Designing a nanobody against a bacterial DUF4926 protein

The surface this nanobody covers on its target, a bacterial DUF4926 domain-containing protein, consists mostly of strands and adjoining loops, where hydrophobic side chains lie among acidic ones.

Target sequence: MKPKPINLLDVVALTVDIPEYNLWQGQVGTVVEVLAKGAAFEVEFTDSRTGQTYESVGLRPEQLMVLHFEPLSPDAKAVMLPSLL

Starting nanobody: EVQLVESGGGLVQPGRSLTLSCAASGFSVSGKNMGWYRQAPGKQRELVALILKLFDLYADSVKGRFTISRDNAKNSIYLQMNSLRPEDTALYYCAKYYYSRSGSPYESYLYWGQGTQVTVSS

A model of the two together, with the target as the first chain:
């Protein structure tokens, strides 16, 4: 299996729970550092309303799923995107 | 200003131990992504160990022999090197990860110290 590489600034979701940091499967963050040539990734979890980071942790690739915001079918993703106006 | 100062290198015989220290200034080491890299003559700089919030990473060649640690009170990280081998001979660098949004493109970077020499020979 050749999973798609995780890159700087990718939007990712947790595939596991990390209770000690109050992080749960499905929570979404941004890759802000690529560590050890991709052996780990620093993911920043930000309050969408304030822009403030509430957690930042280094995670293994298997704990992350890269999210794609482009539509997979007509209008599905566009309905979910915020207005740019 | 971020500074990293390594110490503890030296000449040792195979099978012996050394402890490297990295004193940081200009930032707190607590919770930061930091580690040790090494460069042998004629080779590329390579990761030795990385300390993160949730786990540590080690190069395969040093697993079970080297241990990275952090002392927040002394604002320092350490590398305990046991069972040293001639192939561990290198200049050892302390490193800190950061990223910059002000650059274009956005980039992950490493701050480096000046290095401390470790020489393992019989």
């Amino acid at each position: 299996m050749k999973p798609k590489p995780i890159n700087l600034l990718d939007v990712v979701a947790l595939t596991v729970d990390i209770p000690e940091y109050n992080l749960w499967q499905g929570q979404v963050g941004t890759v802000v550092e690529v560590l050890a040539k991709g052996a780990a990734f620093e993911v920043e979890f930000t309050d969408s309303r304030t822009g403030q980071t509430y957690e930042s942790v280094g995670l293994r690739p298997e704990q992350l799923m890269v999210l794609h915001f482009e539509p997979l079918s007509p209008d599905a993703k566009a309905v979910m995107l915020p207005s740019l106006l | 200003e971020v500074q990293l100062v390594e110490s503890g290198g030296g000449l040792v015989q195979p099978g012996r131990s050394l402890t490297l220290s990295c004193a940081a200034s200009g930032f707190s080491v607590s919770g930061k992504n930091m580690g040790w890299y090494r460069q042998a003559p004629g080779k590329q700089r390579e990761l030795v160990a990385l300390i993160l919030k949730l786990f540590d990473l080690y190069a395969d060649s040093v697993k079970g022999r080297f241990t990275i640690s952090r002392d927040n009170a002394k604002n320092s990280i350490y590398l305990q090197m046991n069972s040293l081998r001639p192939e561990d001979t290198a200049l050892y660098y302390c490193a800190k990860y950061y990223y910059s949004r002000s650059g274009s493109p956005y980039e992950s970077y490493l701050y480096w110290g000046q290095g401390t020499q470790v020489t393992v020979s019989s």

All structures and binding changes described here are computed predictions, not laboratory observations. Each mutant is made from the template, meaning the best design so far, and compared with it. Substitutions are always in the nanobody, whose binding loops are CDR1, CDR2 and CDR3. Numbering runs sequentially along each chain and follows no antibody scheme.

1. Does the mutant with Y99M, Y106H and S108L hold the target more tightly? Prediction: Seemingly not; its grip loosens greatly. In the template's CDR3, Y99 rests against target V32 and E33, Y106 meets target L9, and S108 only grazes the surface. The mutant has no reliable placement. Losing two broad tyrosine rings may be responsible, but the three effects cannot be separated.

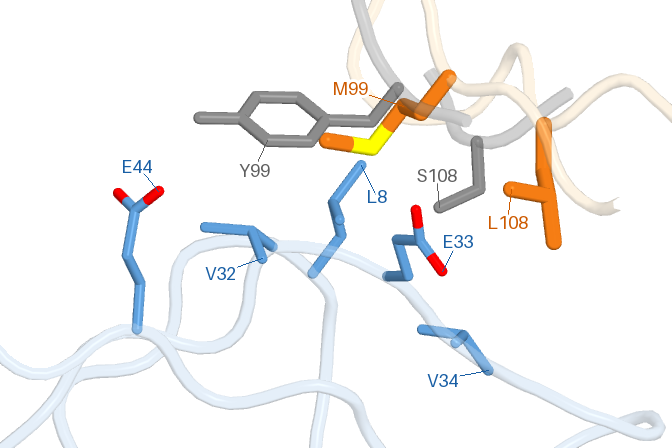
Y99M and S108L near target V32, E33 and E44, with old side chains gray, new ones orange and target residues blue. Here and below, any dashes link polar atoms that lie close in one sampled model; the discussion ignores those that don't recur across predictions.

2. True or false: the mutant with L50I, L57D and Y97V binds less tightly than the template. Prediction: True, far less tightly. In CDR2, L50 skims the target and L57 lies on target A39. In CDR3, Y97 covers target E33 and L35 and hydrogen-bonds to the backbone of target A36. The new contacts are uncertain, though an added charge and a lost ring plausibly suit this largely nonpolar patch poorly.

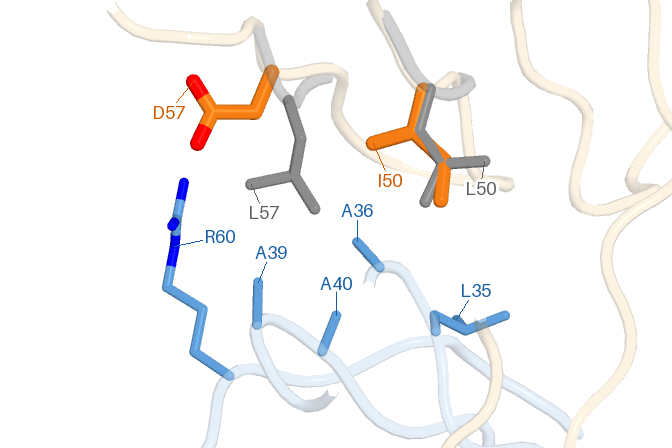
L57D and L50I, overlaid on the template's pose, near target L35, A36 and A39.

3. Do L52M, F55V and S108N cost us anything in binding? Prediction: Yes, a great deal is lost. CDR2 normally sets L52 against target L35 and spreads F55 across target A40, G58, L59 and R60. No dependable complex emerges for the mutant. Valine may be too small to span that patch, although the other substitutions could contribute.

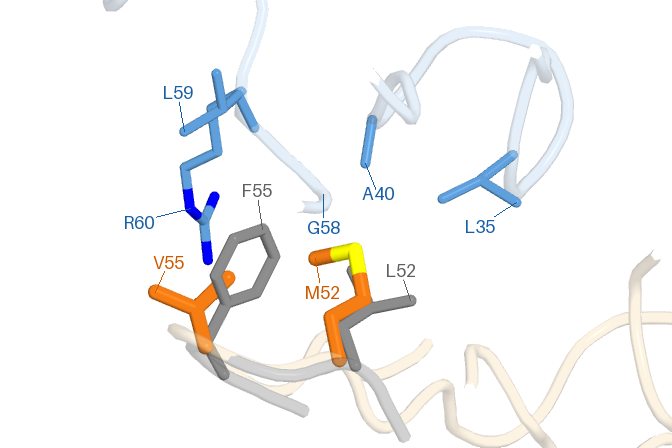
L52M and F55V beside target L35, A40, G58 and R60.

4. Do Y106F and E107D give a tighter hold on the target? Prediction: Seemingly not; the grip stays similar, and the template is kept. The CDR3 ring at 106 moves from target L9 to L8, while neither acid at 107 makes a lasting contact. The tyrosine hydroxyl appears dispensable in this template.

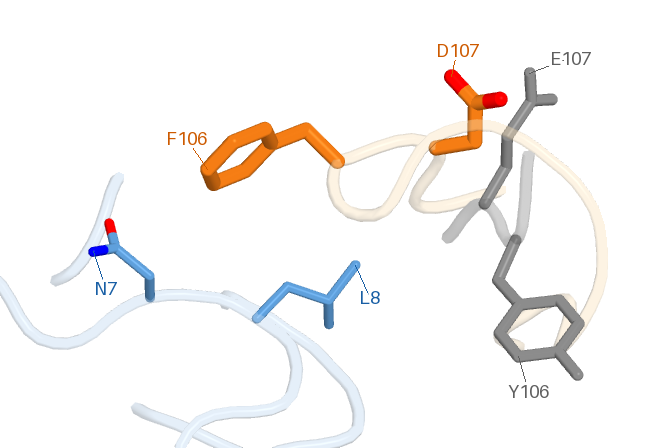
Y106F and E107D near target N7 and L8, with the template overlaid on the new pose.

5. True or false: F55P with Y99N weakens binding. Prediction: True, and severely. One aromatic ring leaves the patch around target G58, another leaves target V32 and E33, and the mutant cannot be placed with confidence. Both replacements offer less surface for packing, and proline may also distort CDR2.

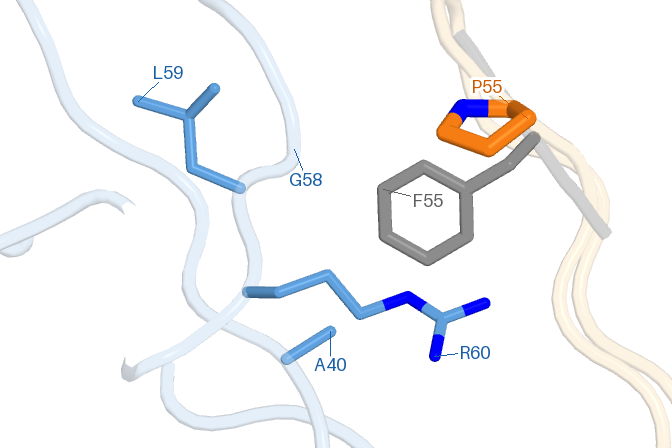
F55P beside target A40, G58, L59 and R60.

6. Do N33D and L57I cost any binding? Prediction: No, binding improves, and both enter the template. Where L57 touches target A39, the differently branched I57 also reaches target A36. In CDR1, D33 gives up asparagine's hydrogen bonds to target E33 and E42 and its contact with target L35, and sits near the like charge of E42, which does not explain a gain. Elsewhere, L54 gains target V57, Y99 gains target E42 and S108 hydrogen-bonds to target E33, while Y97 loses its bond to the target backbone. The interface may settle better overall, but neither substitution earns the credit alone.

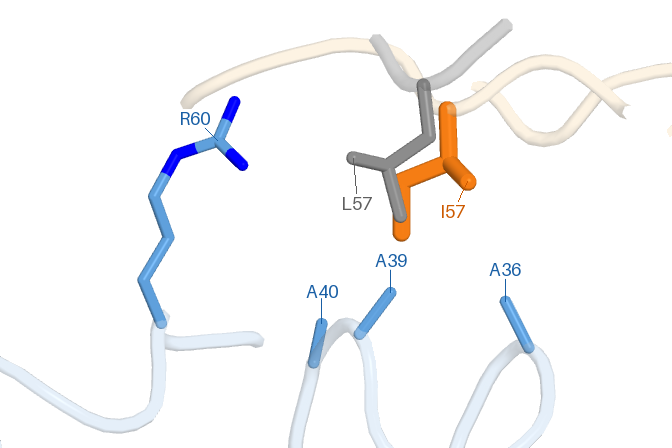
L57I beside target A36, A39, A40 and R60.

7. Does the mutant with K53L, Y99N and S108R hold on more tightly? Prediction: Seemingly not; its grip is far looser. In CDR2, K53 forms a salt bridge with target E55, hydrogen-bonds to the backbone of target S56 and lies along target Y21 and V57. Leucine's side chain can make neither polar link. The Y99 ring and S108 hydroxyl also go, and with no trustworthy pose the cause stays open.

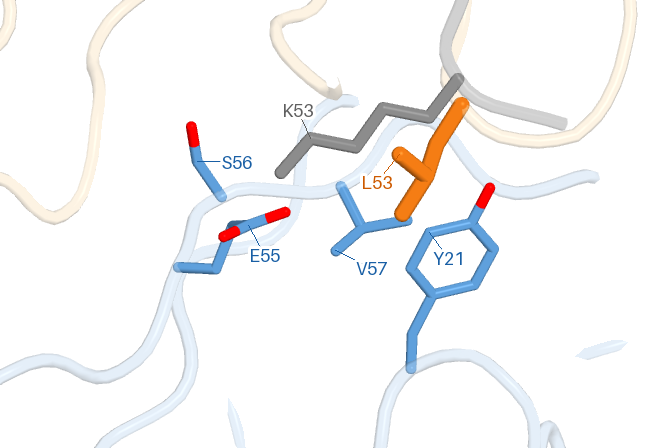
K53L among target Y21, E55, S56 and V57.

8. True or false: L50I, L54D and Y99R together bind less tightly than the template. Prediction: True, by a wide margin. The template's L50 leans on target L35, L54 nestles among target I18, E20, Y21 and V57, and Y99 covers target V32, E33 and E42. The mutant's position is unresolved. Aspartate probably fits badly in a greasy site with a neighboring acid, and arginine near the glutamates does not rescue the combination.

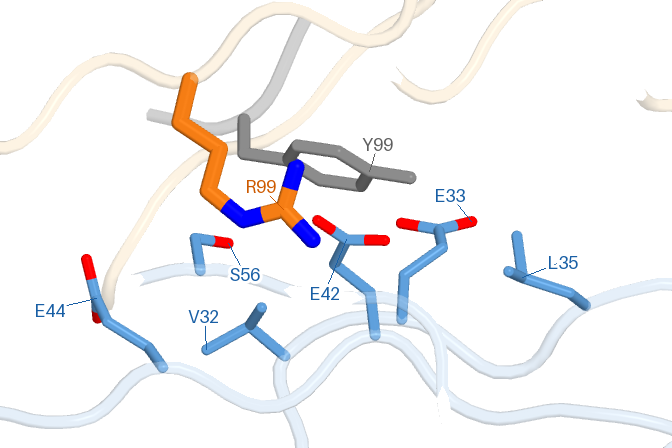
Y99R near target V32, E33, E42 and E44.

9. Is there a binding cost to F55Q, Y99R and Y106L? Prediction: Yes, a heavy one. These substitutions remove the rings lying over target G58, E33 and L9, respectively, and no credible bound arrangement remains. Flat aromatic faces may cover these strands better than the replacements can.

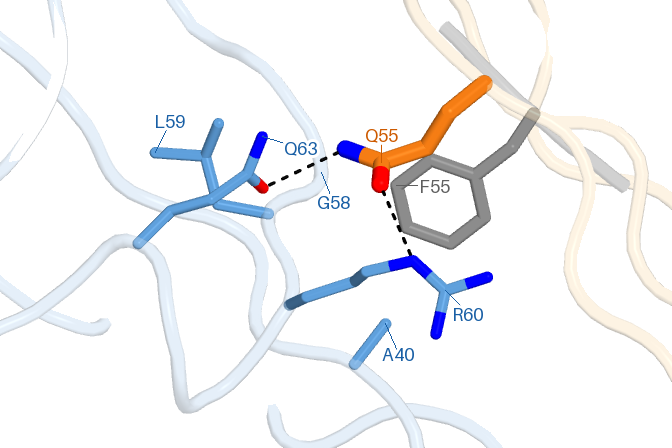
F55Q beside target A40, G58, L59 and R60.

10. Do L54I, Y99H and Y106L tighten the nanobody's hold? Prediction: Seemingly not; it slackens sharply. I54 keeps most of leucine's partners, missing only target E20. H99 retains target E33 but loses V32 and E42, and L106 lets go of target L9 and V32. Thinner CDR3 packing is a likely cause, and new contacts from L52 to target G58 and from K53's backbone to target Y21 do not compensate.

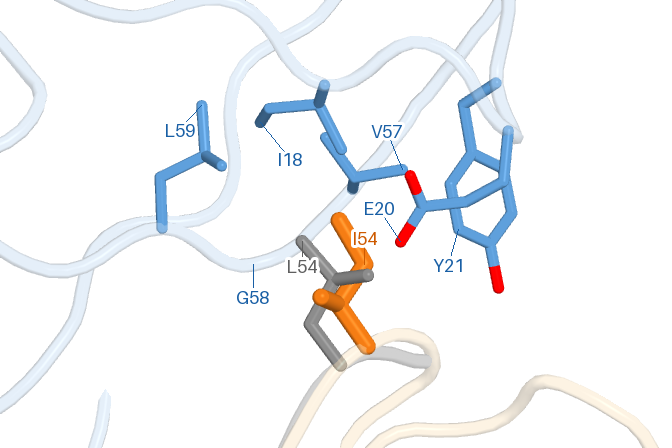
L54I among target I18, E20, Y21 and V57.

11. True or false: the mutant with L52R and Y97N binds more weakly. Prediction: True, much more weakly. L52 and Y97 both press on target L35, one from CDR2 and one from CDR3. Charged and polar replacements probably undo this shared hydrophobic contact, though the mutant's structure is too uncertain to confirm it.

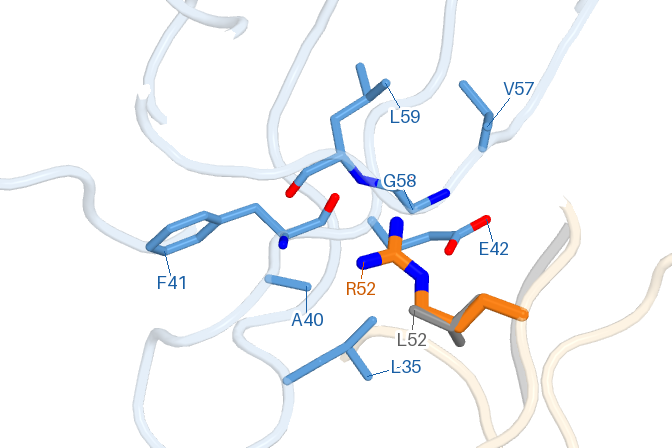
L52R, overlaid on the template's pose, near target L35, E42 and G58.

12. Do S104G, P105Q and L110I cost us anything in binding? Prediction: No, they gain binding, and all three join the template. None of these CDR3 positions touches the target steadily, before or after, but nearby Y106 acquires a hydrogen bond to target E44. Adding glycine and removing proline may free the loop to position that tyrosine, although no substitution is tested alone.

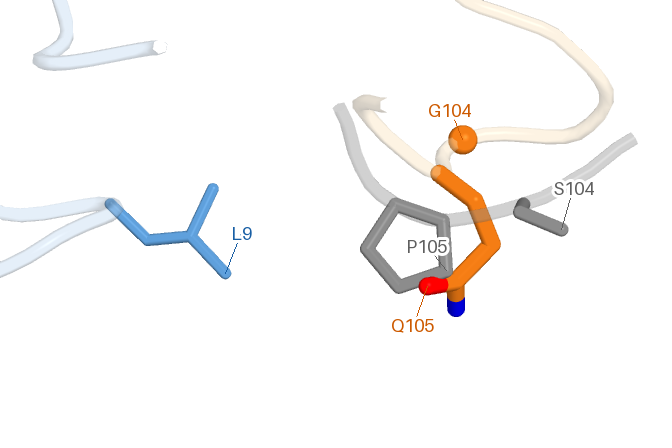
P105Q and S104G with target L9.

13. Does the mutant with K32Q and R101K grip more firmly? Prediction: Seemingly not; its grip is about the same, so the template stands. Position 32 in CDR1 has no lasting contact either way. R101 in CDR3 makes a salt bridge with target E44 and a hydrogen bond to the backbone of target G51, whereas K101 merely brushes them. Those links may add little, perhaps because water competes for them.

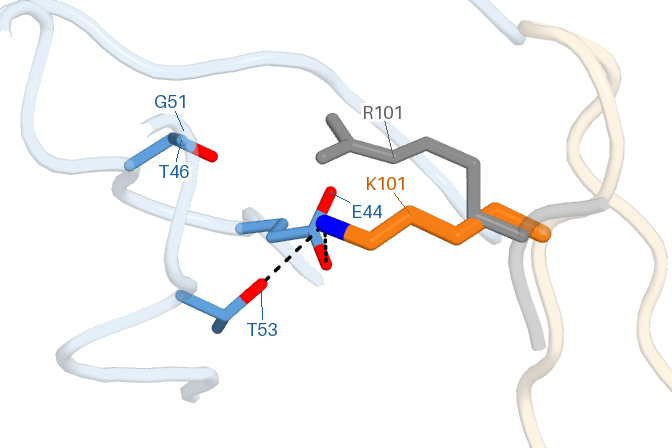
R101K near target E44, T46 and G51.

14. True or false: F55D, R101S and Y106D reduce binding. Prediction: True, greatly. D55 forms a salt bridge with target R60 but abandons target A40, G58 and L59. S101 hardly reaches target E44, D106 loses the tyrosine's contacts with target L9, T30, V32 and E44, and the nanobody shifts. A new charge pair apparently cannot repay so much lost packing.

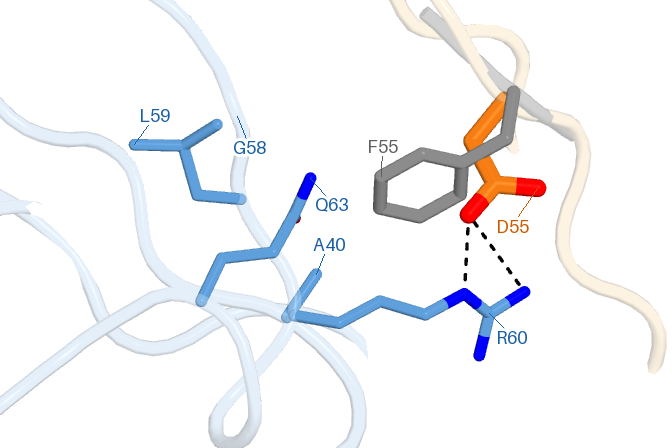
F55D beside target A40, G58, L59 and R60.

15. Do L54F and S108G carry a cost in binding? Prediction: Yes, a large one. Phenylalanine may be too bulky for leucine's place by target I18 and Y21, while glycine lacks the hydroxyl that S108 offers target E33. No convincing pose is available to distinguish these explanations.

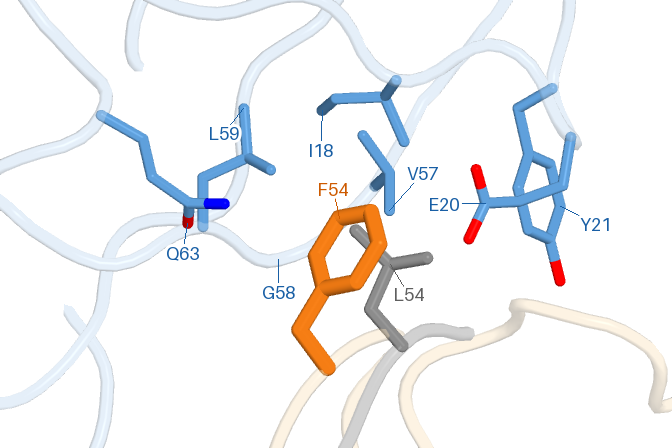
L54F among target I18, E20, Y21 and V57.

16. Does the mutant with L52V and Y99K hold the target more tightly? Prediction: Seemingly not; its hold is far weaker. Its contacts cannot be assigned reliably, but valine may fall short of target L35. Lysine complements the charges of target E33 and E42, yet lacks the ring that Y99 lays across them and target V32.

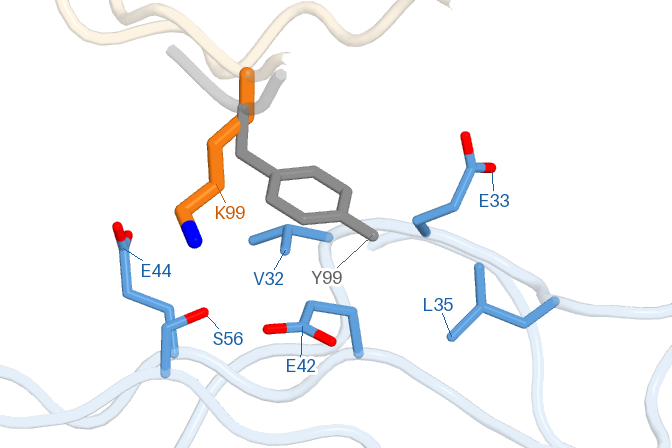
Y99K, overlaid on the template's pose, near target V32, E33 and E42.

17. True or false: the mutant with S30R, R101K and S108T binds less tightly. Prediction: False; binding is roughly equal, and the template is unchanged. Position 30 in CDR1 stays without a steady partner, and K101 loses arginine's links to target E44 and G51. T108 keeps the hydrogen bond to target E33 and adds packing there, while Y97, Y99 and Y106 each shed some contact. Again, the salt bridge at 101 looks expendable.

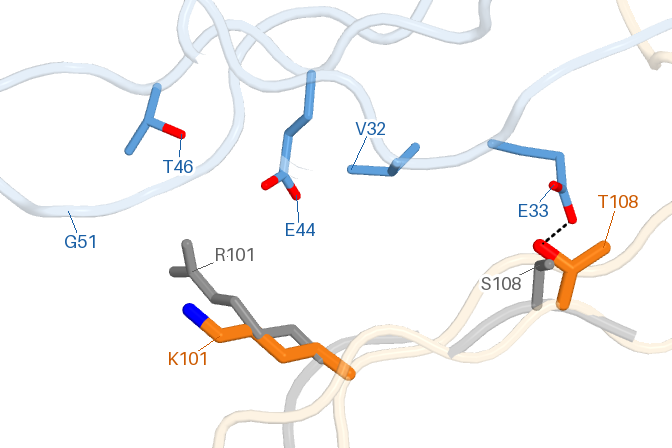
R101K and S108T near target E33, E44 and G51.

18. Do L52V and Y97F cost us binding? Prediction: Yes, much is lost. The shorter V52 touches target G58 instead of L35, and F97 keeps target L35 but leaves E33. Both changes look conservative, which suggests that leucine's reach, tyrosine's hydroxyl or both matter here.

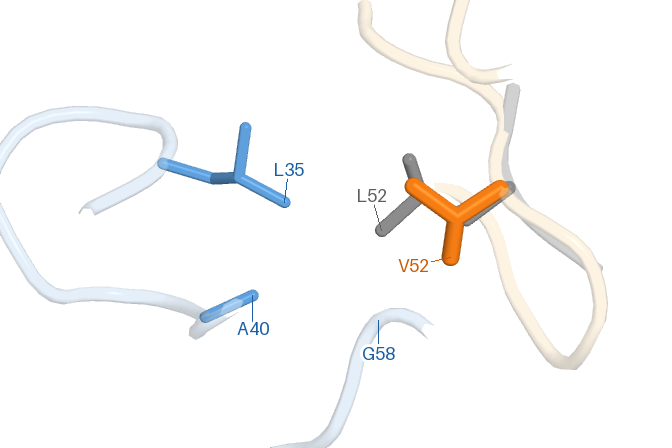
L52V beside target L35, A40 and G58.

19. Do F55S, I57H and S108P strengthen the grip? Prediction: Seemingly not; it loosens drastically. Serine removes the ring over target G58, histidine puts a more polar group where I57 meets target A36 and A39, and proline removes the hydroxyl near target E33. Any of these could contribute, and the mutant finds no well-defined position.

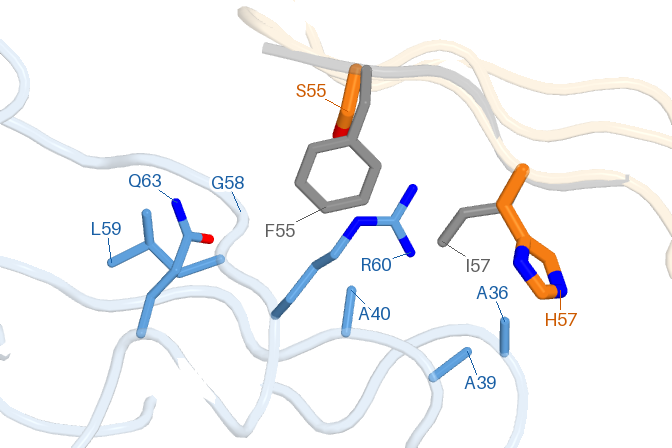
F55S and I57H, overlaid on the template's pose, near target A36, A39, G58 and R60.

The best design overall is mutant 12, which carries N33D, L57I, S104G, P105Q and L110I. It is predicted to bind far better than the starting nanobody, with moderate confidence in its modelled interface.

Final sequence: EVQLVESGGGLVQPGRSLTLSCAASGFSVSGKDMGWYRQAPGKQRELVALILKLFDIYADSVKGRFTISRDNAKNSIYLQMNSLRPEDTALYYCAKYYYSRSGGQYESYIYWGQGTQVTVSS

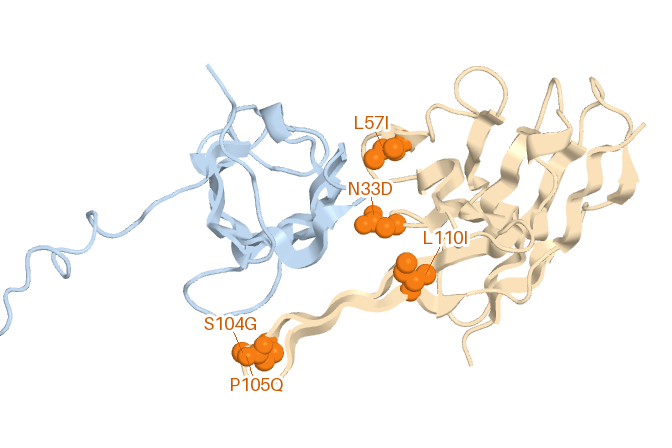
The final complex, with the target pale blue, the nanobody pale orange and side chains that differ from the start as orange spheres.

What does this target want from a binder? The predictions favor closely fitted hydrophobic and aromatic side chains, although every mutant combines substitutions, so preferences at single positions are inferences. In CDR2, they favor leucine at 52 against target L35, leucine at 54 by target I18 and Y21, phenylalanine at 55 across the target G58 patch, and lysine at 53 paired with target E55. Isoleucine at 57, over target A36 and A39, is favored together with aspartate at 33 in CDR1.

In CDR3, they favor tyrosines at 97 and 99 along target V32 to L35, a tyrosine or similar hydrophobic ring at 106, and a small hydroxyl-bearing residue at 108 for target E33. G104, Q105 and I110 help as a group, apparently indirectly, while nanobody positions 30, 32, 101 and 107 tolerate the changes tried. The predictions argue against trading the aromatic rings for small or charged groups, even near an opposite charge, and against resizing the leucines at 52 and 54.